The target was a Pseudomonas transcriptional regulator containing an XRE-family helix-turn-helix domain. Its site lay mainly along the C-terminal helices, where a hydrophobic strip was bordered by serines and charged residues.

Target sequence: MHIMTKRLNPQTAQWLGNRIREERISRGFTLVELGSECGVHHSQLSRIEQGKSALVSKKIENICTFLQIVPYKQNNETSEPLLSRVERLIVSSQISARAIESLVTVLEELTYG

The starting design was a three-helix minibinder of 81 residues: NPDDAGLTPEEKDLKRRHSRADMRRILRSMASADADFREGIAQRREAGETALAADLAELYAVALQVMEKNGGFFERELAKQ

Predicted structure:
């Protein structure tokens, strides 16, 4: 069995990078300031935000912890798109669909008003 | 606004975008979401659908973080009169 550094698929890397950038800007941090808080050089942070760094690393974990971002990556080594996982849950049962709909409603009201 | 002292930029945005009535409605929606997740996870486990239950529980952990953070803020704002 090979032990390899894990990589995010491109869609997941782009989603996470966008989420990091949005949260950084909303909190008023520059790349340098956030990098200093998380122990990550600002040039690497810029690449992470652009989705150009696909490696799963302690540094990405530190950034997400500081910004209170919950990455959807689990113990799963292959990052399946979130929408596919959600669709599978929705079709699995009525109560699972209702739970997810309730969560989406909350998120929409928090985001859009 | 002097009531904004000590709020993060995200908290200021939430306060600006939501009336007190909105905050109460969203808190009720959060309680409904919590109940639905708990029931869904329990039903999947009772049915022996362990993988589906684990996936739903993972989403619930995310939902809890969102609800605890934002719901806690709304509760504090509503308490201010």
């Amino acid at each position: 069995m090979h032990i390899m550094t894990k990589r995010l698929n491109p869609q997941t890397a782009q989603w996470l990078g966008n989420r990091i950038r949005e949260e950084r800007i909303s909190r008023g941090f520059t790349l340098v300031e956030l990098g200093s808080e998380c122990g990550v050089h600002h040039s690497q942070l810029s690449r992470i935000e652009q989705g150009k760094s696909a490696l799963v690393s302690k540094k990405i974990e530190n950034i997400c912890t500081f910004l209170q971002i919950v990455p959807y990556k689990q113990n799963n080594e292959t990052s399946e798109p979130l929408l596919s996982r959600v669709e599978r849950l929705i079709v699995s049962s009525q109560i699972s669909a209702r739970a997810i709909e309730s969560l989406v409603t909350v998120l929409e009201e928090l985001t859009y008003g | 606004n002097p009531d904004d002292a000590g709020l993060t930029p995200e908290e200021k945005d939430l306060k600006r975008r939501h009336s007190r009535a909105d905050m109460r409605r969203i808190l009720r929606s959060m309680a409904s979401a919590d109940a639905d997740f708990r029931e869904g996870i329990a039903q999947r486990r009772e049915a022996g659908e362990t993988a589906l239950a684990a996936d739903l529980a993972e989403l619930y952990a995310v939902a809890l973080q969102v609800m605890e953070k934002n719901g806690g803020f709304f509760e504090r704002e509503l308490a201010k009169q």

All structures and binding outcomes below were computed, not measured. Each step mutated the parent, meaning the most favorably predicted binder up to that point.

## Step 1

I26K and E39I in binder helix 2 were combined with N70L in helix 3. Ile26 had contacted target Glu109, Glu39 target Ile95 and Arg98, and Asn70 target Leu110. Predicted binding was reduced, and no reliable complex emerged. Removing the salt bridge to Arg98 or placing a charge beside the hydrophobic strip may have contributed.

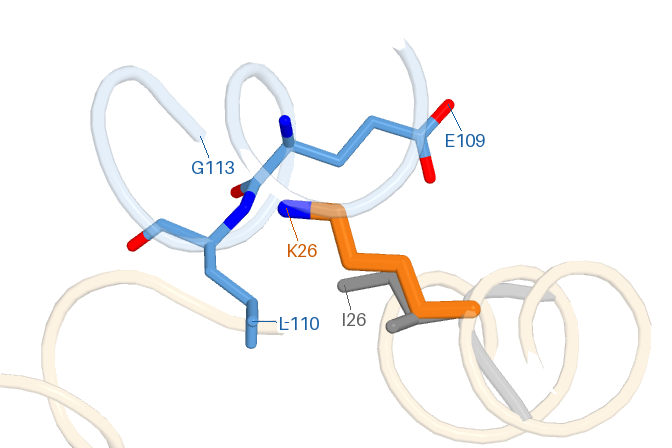
I26K on the parent's pose near target Glu109 and Leu110, with the old side chain gray, the new one orange and target residues blue. Only one of the repeated predictions is pictured each time, with dashes for its possible hydrogen bonds; the text goes by what most predictions agree on, which may be fewer bonds.

## Step 2

A33G, R44H and E58D altered residues that had, respectively, rested on target Ser102, hydrogen-bonded to Ser93 and paired with Arg85. Predicted binding was greatly improved, and this variant became the parent. Gly33 only grazed target Ser102, His44 bonded to target Ser96, and Asp58 kept the salt bridge. Binder Leu56 also reached target Ile100. Smaller side chains may have let the helices settle better, although some contacts were lost and no mutation was isolated.

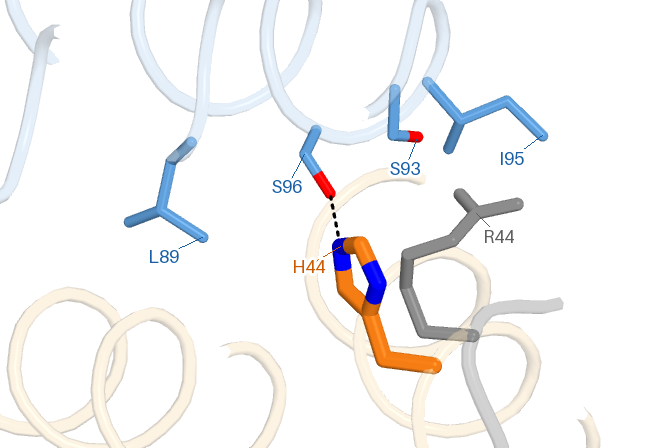
R44H beside target Ser93 and Ser96.

## Step 3

R17H replaced a helix 1 arginine bonded to the backbone of target Leu110, and L52H a helix 3 leucine lying against target Arg88 and Leu89. The pair was expected to hurt binding. Binder His52 retained those neighbors, but His17 lost the backbone bond, possibly for lack of reach.

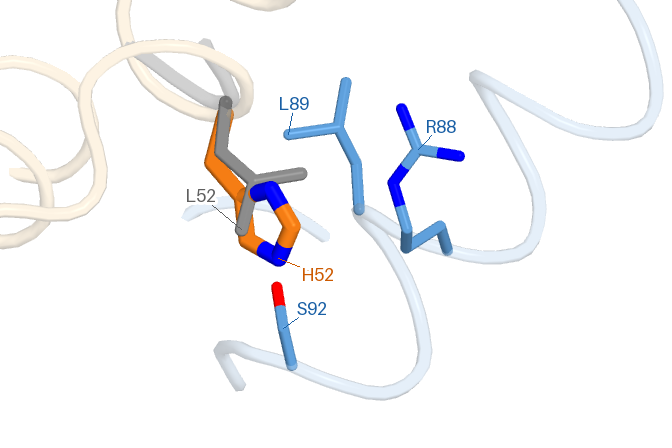
L52H beside target Arg88 and Leu89.

## Step 4

R25K, I26K and E39W all fell in helix 2. Binder Arg25 had formed a salt bridge with target Glu109, which binder Ile26 also touched, while Glu39 had met target Ile95. Predicted binding dropped sharply. The binder could not be placed reliably, so disruption around target Glu109 remained only a plausible cause.

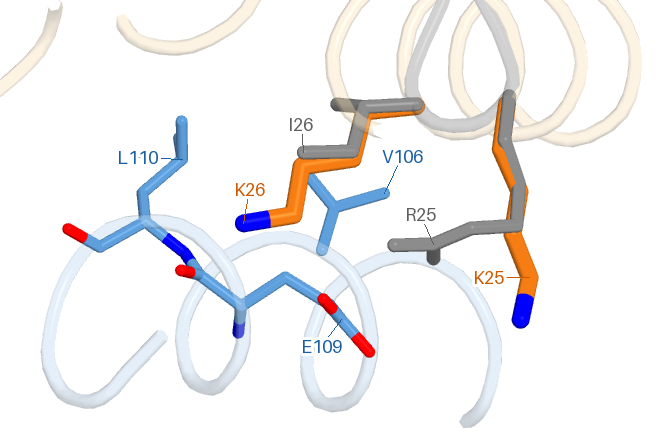
I26K and R25K on the parent's pose, near target Val106, Glu109 and Leu110.

## Step 5

F37Y added a hydroxyl to a helix 2 ring contacting target Ala99 and Leu103, while L52V shortened the side chain against target Arg88 and Leu89. Predicted binding was strongly reduced. Tyr37 lost target Leu103, and binder Val52 made only glancing contacts. A polar group in a hydrophobic patch, looser packing, or both could explain the result.

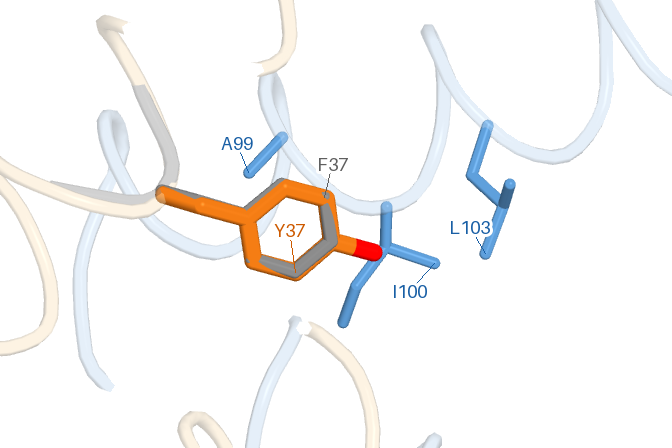
F37Y beside target Ala99, Ile100 and Leu103.

## Step 6

R17W replaced the arginine bonded to target Leu110, and D36Q a helix 2 aspartate that had touched target Ala99 and formed a salt bridge with Arg98. Together they lowered predicted binding. The backbone bond and salt bridge disappeared, though binder Gln36 kept its packing. The binder also shifted, bringing its Arg45 near target Glu23 and the like-charged Arg19. Weaker anchoring of helix 1 may have contributed.

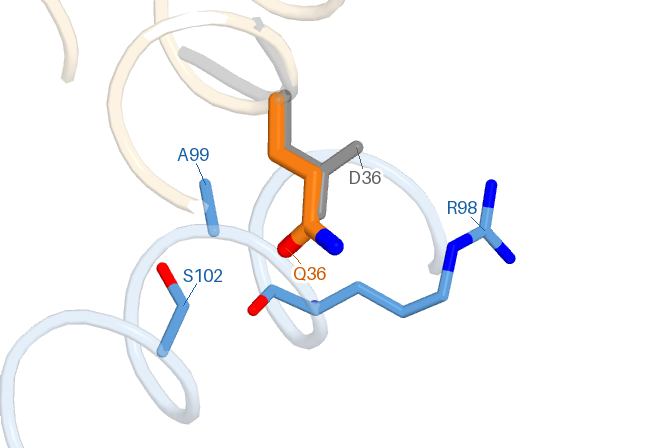
D36Q beside target Arg98 and Ala99.

## Step 7

D36Y, G40S and D55Y enlarged three residues. The aspartates had paired with target Arg98 and Arg85, respectively, and the helix 2 glycine had skimmed target Ile95 and Ser96. The combination was expected to hurt binding badly, and it gave no dependable pose. Crowding or lost charge pairing was a possible cause.

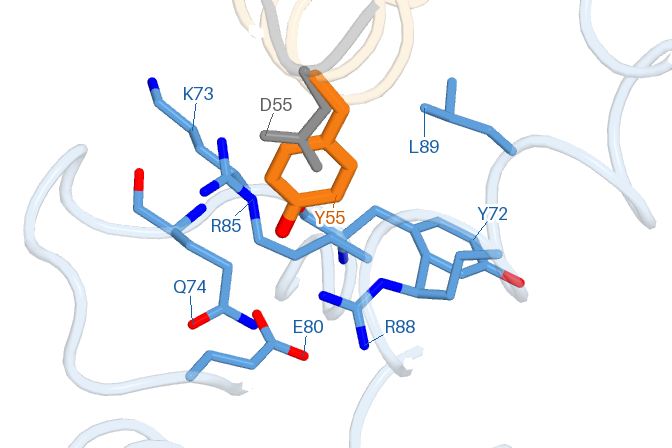
D55Y on the parent's pose, near target Arg85, Arg88 and Leu89.

## Step 8

G33H, G40T and Q43W added bulk along helix 2, where the old residues had lightly brushed target Ser102, Ser96 or Ile95. Predicted binding fell steeply, with no trustworthy pose. The light contacts at the glycines may have reflected closely spaced helices with little room to fill.

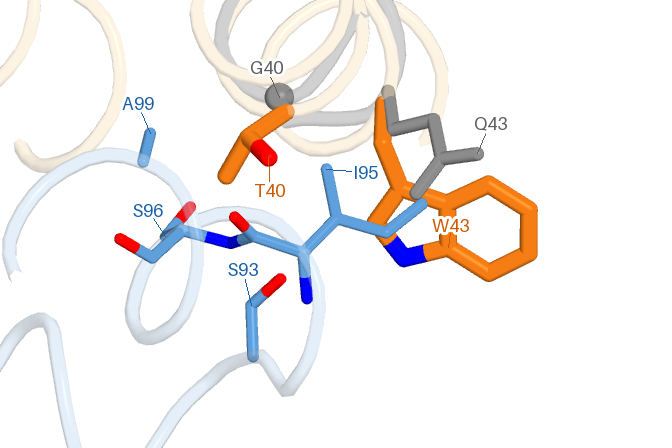
G40T and Q43W on the parent's pose, near target Ile95 and Ser96.

## Step 9

G33A restored the alanine opposite target Ser102, alongside A51E and N70F in helix 3. Binder Ala51 had lacked a stable partner, and Asn70 had touched target Leu110. Predicted binding was reduced. Ala33 rested on target Ser102 and Phe70 on target Leu110, but the binder moved, and its Leu52 and Leu56 lost target Leu89. Added bulk may have displaced helix 3.

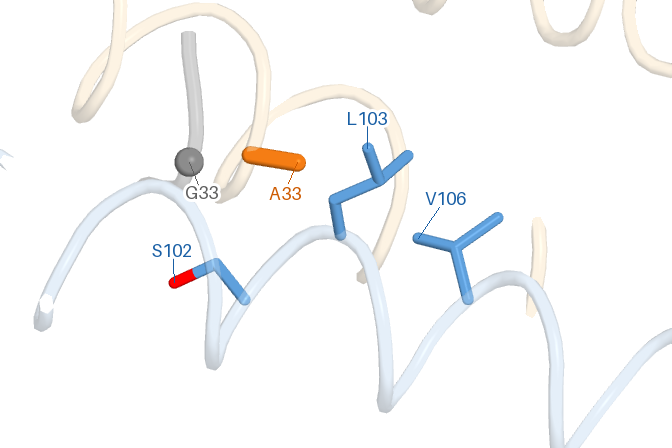
G33A beside target Ser102, Leu103 and Val106.

## Step 10

A51E was made alone, at a position without lasting target contact. Predicted binding was essentially unchanged. Binder Glu51 found no partner, although the pose shifted and Asp55 gained a salt bridge to target Arg88. The preceding loss therefore probably arose from G33A, N70F or both.

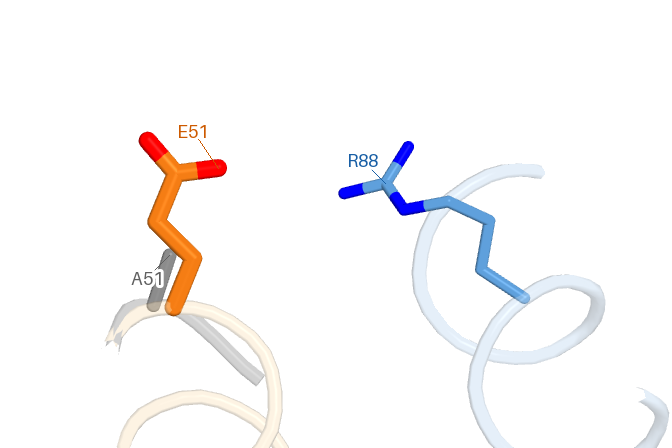
A51E with target Arg88.

## Step 11

H44Y replaced the helix 2 histidine bonded to target Ser96, and D58W the helix 3 aspartate paired with target Arg85. Predicted binding improved, and both were carried forward. Binder Tyr44 preserved the hydrogen bond while spreading over target Leu89, Ser92, Ser93 and Ser96, and Trp58 reached target Val70. Broader aromatic packing apparently outweighed the lost salt bridge, though neither mutation was tested alone.

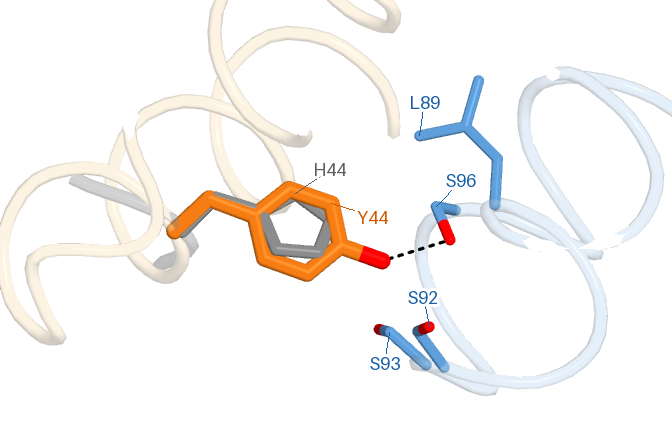
H44Y among target Leu89, Ser92, Ser93 and Ser96.

## Step 12

S29I changed a helix 2 serine that had scarcely reached target Val106. It was expected to help binding and was kept in the new parent. Ile29 lay against target Ser102 and Val106, and binder Ile26 now met that valine too. The branched hydrocarbon probably filled a gap over nonpolar surface that serine had covered poorly.

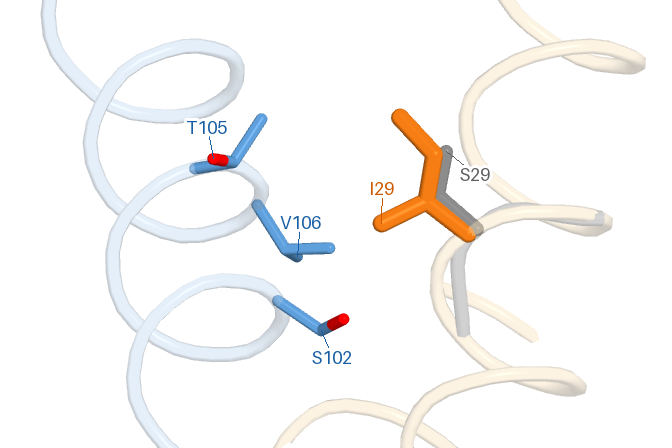
S29I beside target Ser102, Thr105 and Val106.

## Step 13

Q43E, D55R and Y60A came together. Binder Gln43 had grazed target Ile95, Asp55 had paired with target Arg85 and Arg88, and binder Tyr60 had made no steady interface contact. Predicted binding was greatly reduced, leaving the pose uncertain. Repulsion between arginines was a likely contributor, though removing the tyrosine could also have weakened the binder's fold.

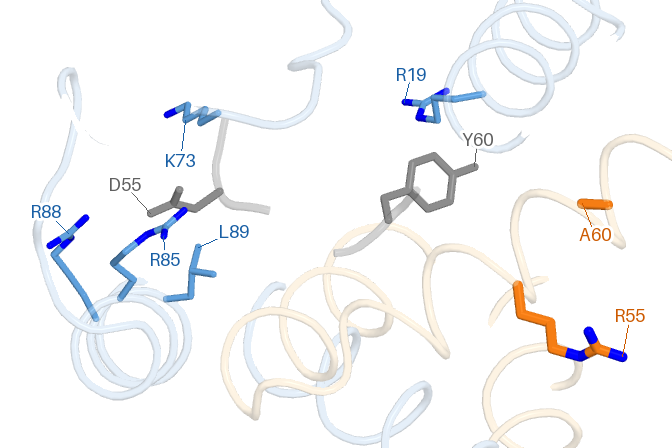
D55R and Y60A on the parent's pose, with target Arg19, Arg85 and Arg88.

## Step 14

L52Q made the side chain against target Arg88 and Leu89 polar. Predicted binding stayed about level, and the parent was retained. Binder Gln52 kept both contacts, while the hydrogen bond from binder Tyr44 moved to target Ser92. Reach may have mattered more than hydrophobicity at position 52.

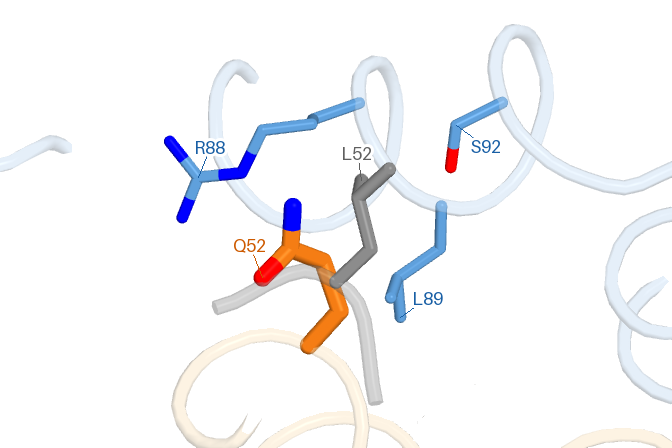
L52Q beside target Arg88, Leu89 and Ser92.

## Step 15

D36L, Y44F and Q65E replaced residues that had, respectively, paired with target Arg98, bonded to Ser96 and brushed Trp15. Predicted binding was little changed, and none was kept. Binder Leu36 and Phe44 preserved the packing without the polar bonds, and Glu65 had no steady partner. Those bonds thus appeared dispensable, although a new one from binder Gln43 to target Ser93 may have compensated.

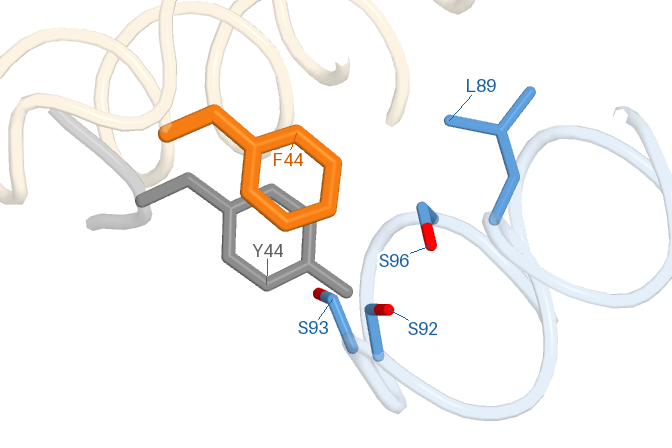
Y44F among target Leu89, Ser92, Ser93 and Ser96.

## Step 16

R25K altered the salt-bridge partner of target Glu109, while A54S and E68P changed helix 3 residues that had contacted target Val70 and skimmed Asn18. The set was expected to hurt binding. The pose shifted, and none of the new residues held a target contact. Lysine's shorter reach, serine's polarity or helix distortion by proline could each have been responsible.

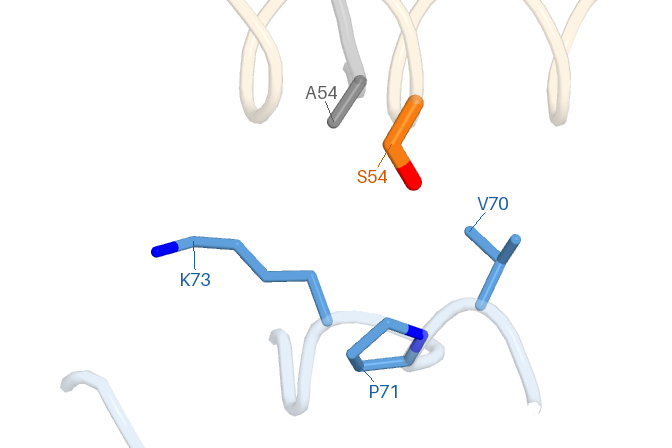
A54S near target Val70, Pro71 and Lys73.

## Step 17

L14F, D36T and A54I changed one residue in each helix. Leu14 had touched target Leu110, Asp36 target Arg98 and Ala99, and Ala54 target Val70. A large reduction in predicted binding followed. Binder Phe14 kept its contact, Thr36 packed without a salt bridge, and Ile54 met target Lys73 instead. Binder Arg17 and Phe74 both lost target Leu110, suggesting crowding by the new ring, but the contacts did not single out a cause.

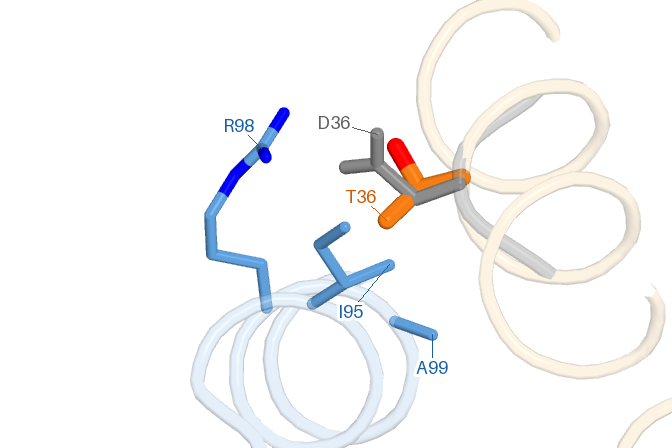
D36T beside target Ile95, Arg98 and Ala99.

## Final design

The best design came from step 12 and carried S29I, A33G, R44Y and E58W relative to the start. Its predicted binding was greatly improved, and its interface was modelled with confidence.

Final sequence: NPDDAGLTPEEKDLKRRHSRADMRRILRIMASGDADFREGIAQYREAGETALAADLAWLYAVALQVMEKNGGFFERELAKQ

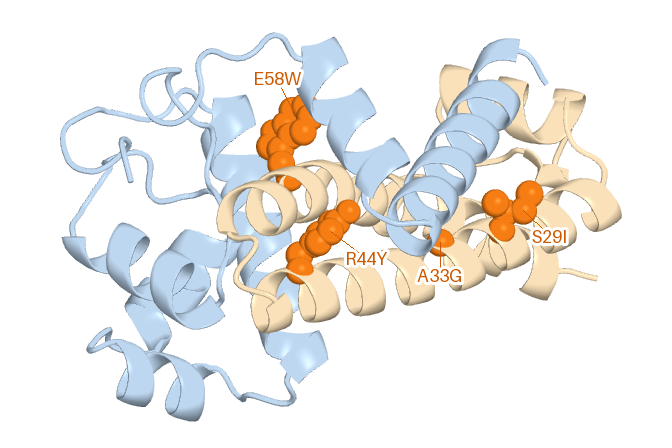
The final complex, with the target pale blue, the binder pale orange and side chains differing from the start as orange spheres.

The predictions favored hydrophobic binder residues at 26, 29 and 30 around target Val106, and at 37, 56, 59 and 63 along target Leu89, Ala99, Ile100 and Leu103. They also favored aromatics, introduced together, at binder position 44, over target Leu89 and the nearby serines, and at 58, which met target Leu82 in the final model. At the margins, the preferred designs retained Asp55 opposite target Arg85 and Arg88, Arg25 opposite target Glu109, and Arg17 at the backbone of target Leu110. The binder tolerated glutamate at 51 and glutamine at 52.

Changes to avoid, all inferred from combined mutations, included enlarging binder Gly33 or Gly40, adding polarity at 26 or 37, replacing Arg17, Arg25 or Asp55, and crowding target Leu110 with further aromatic rings.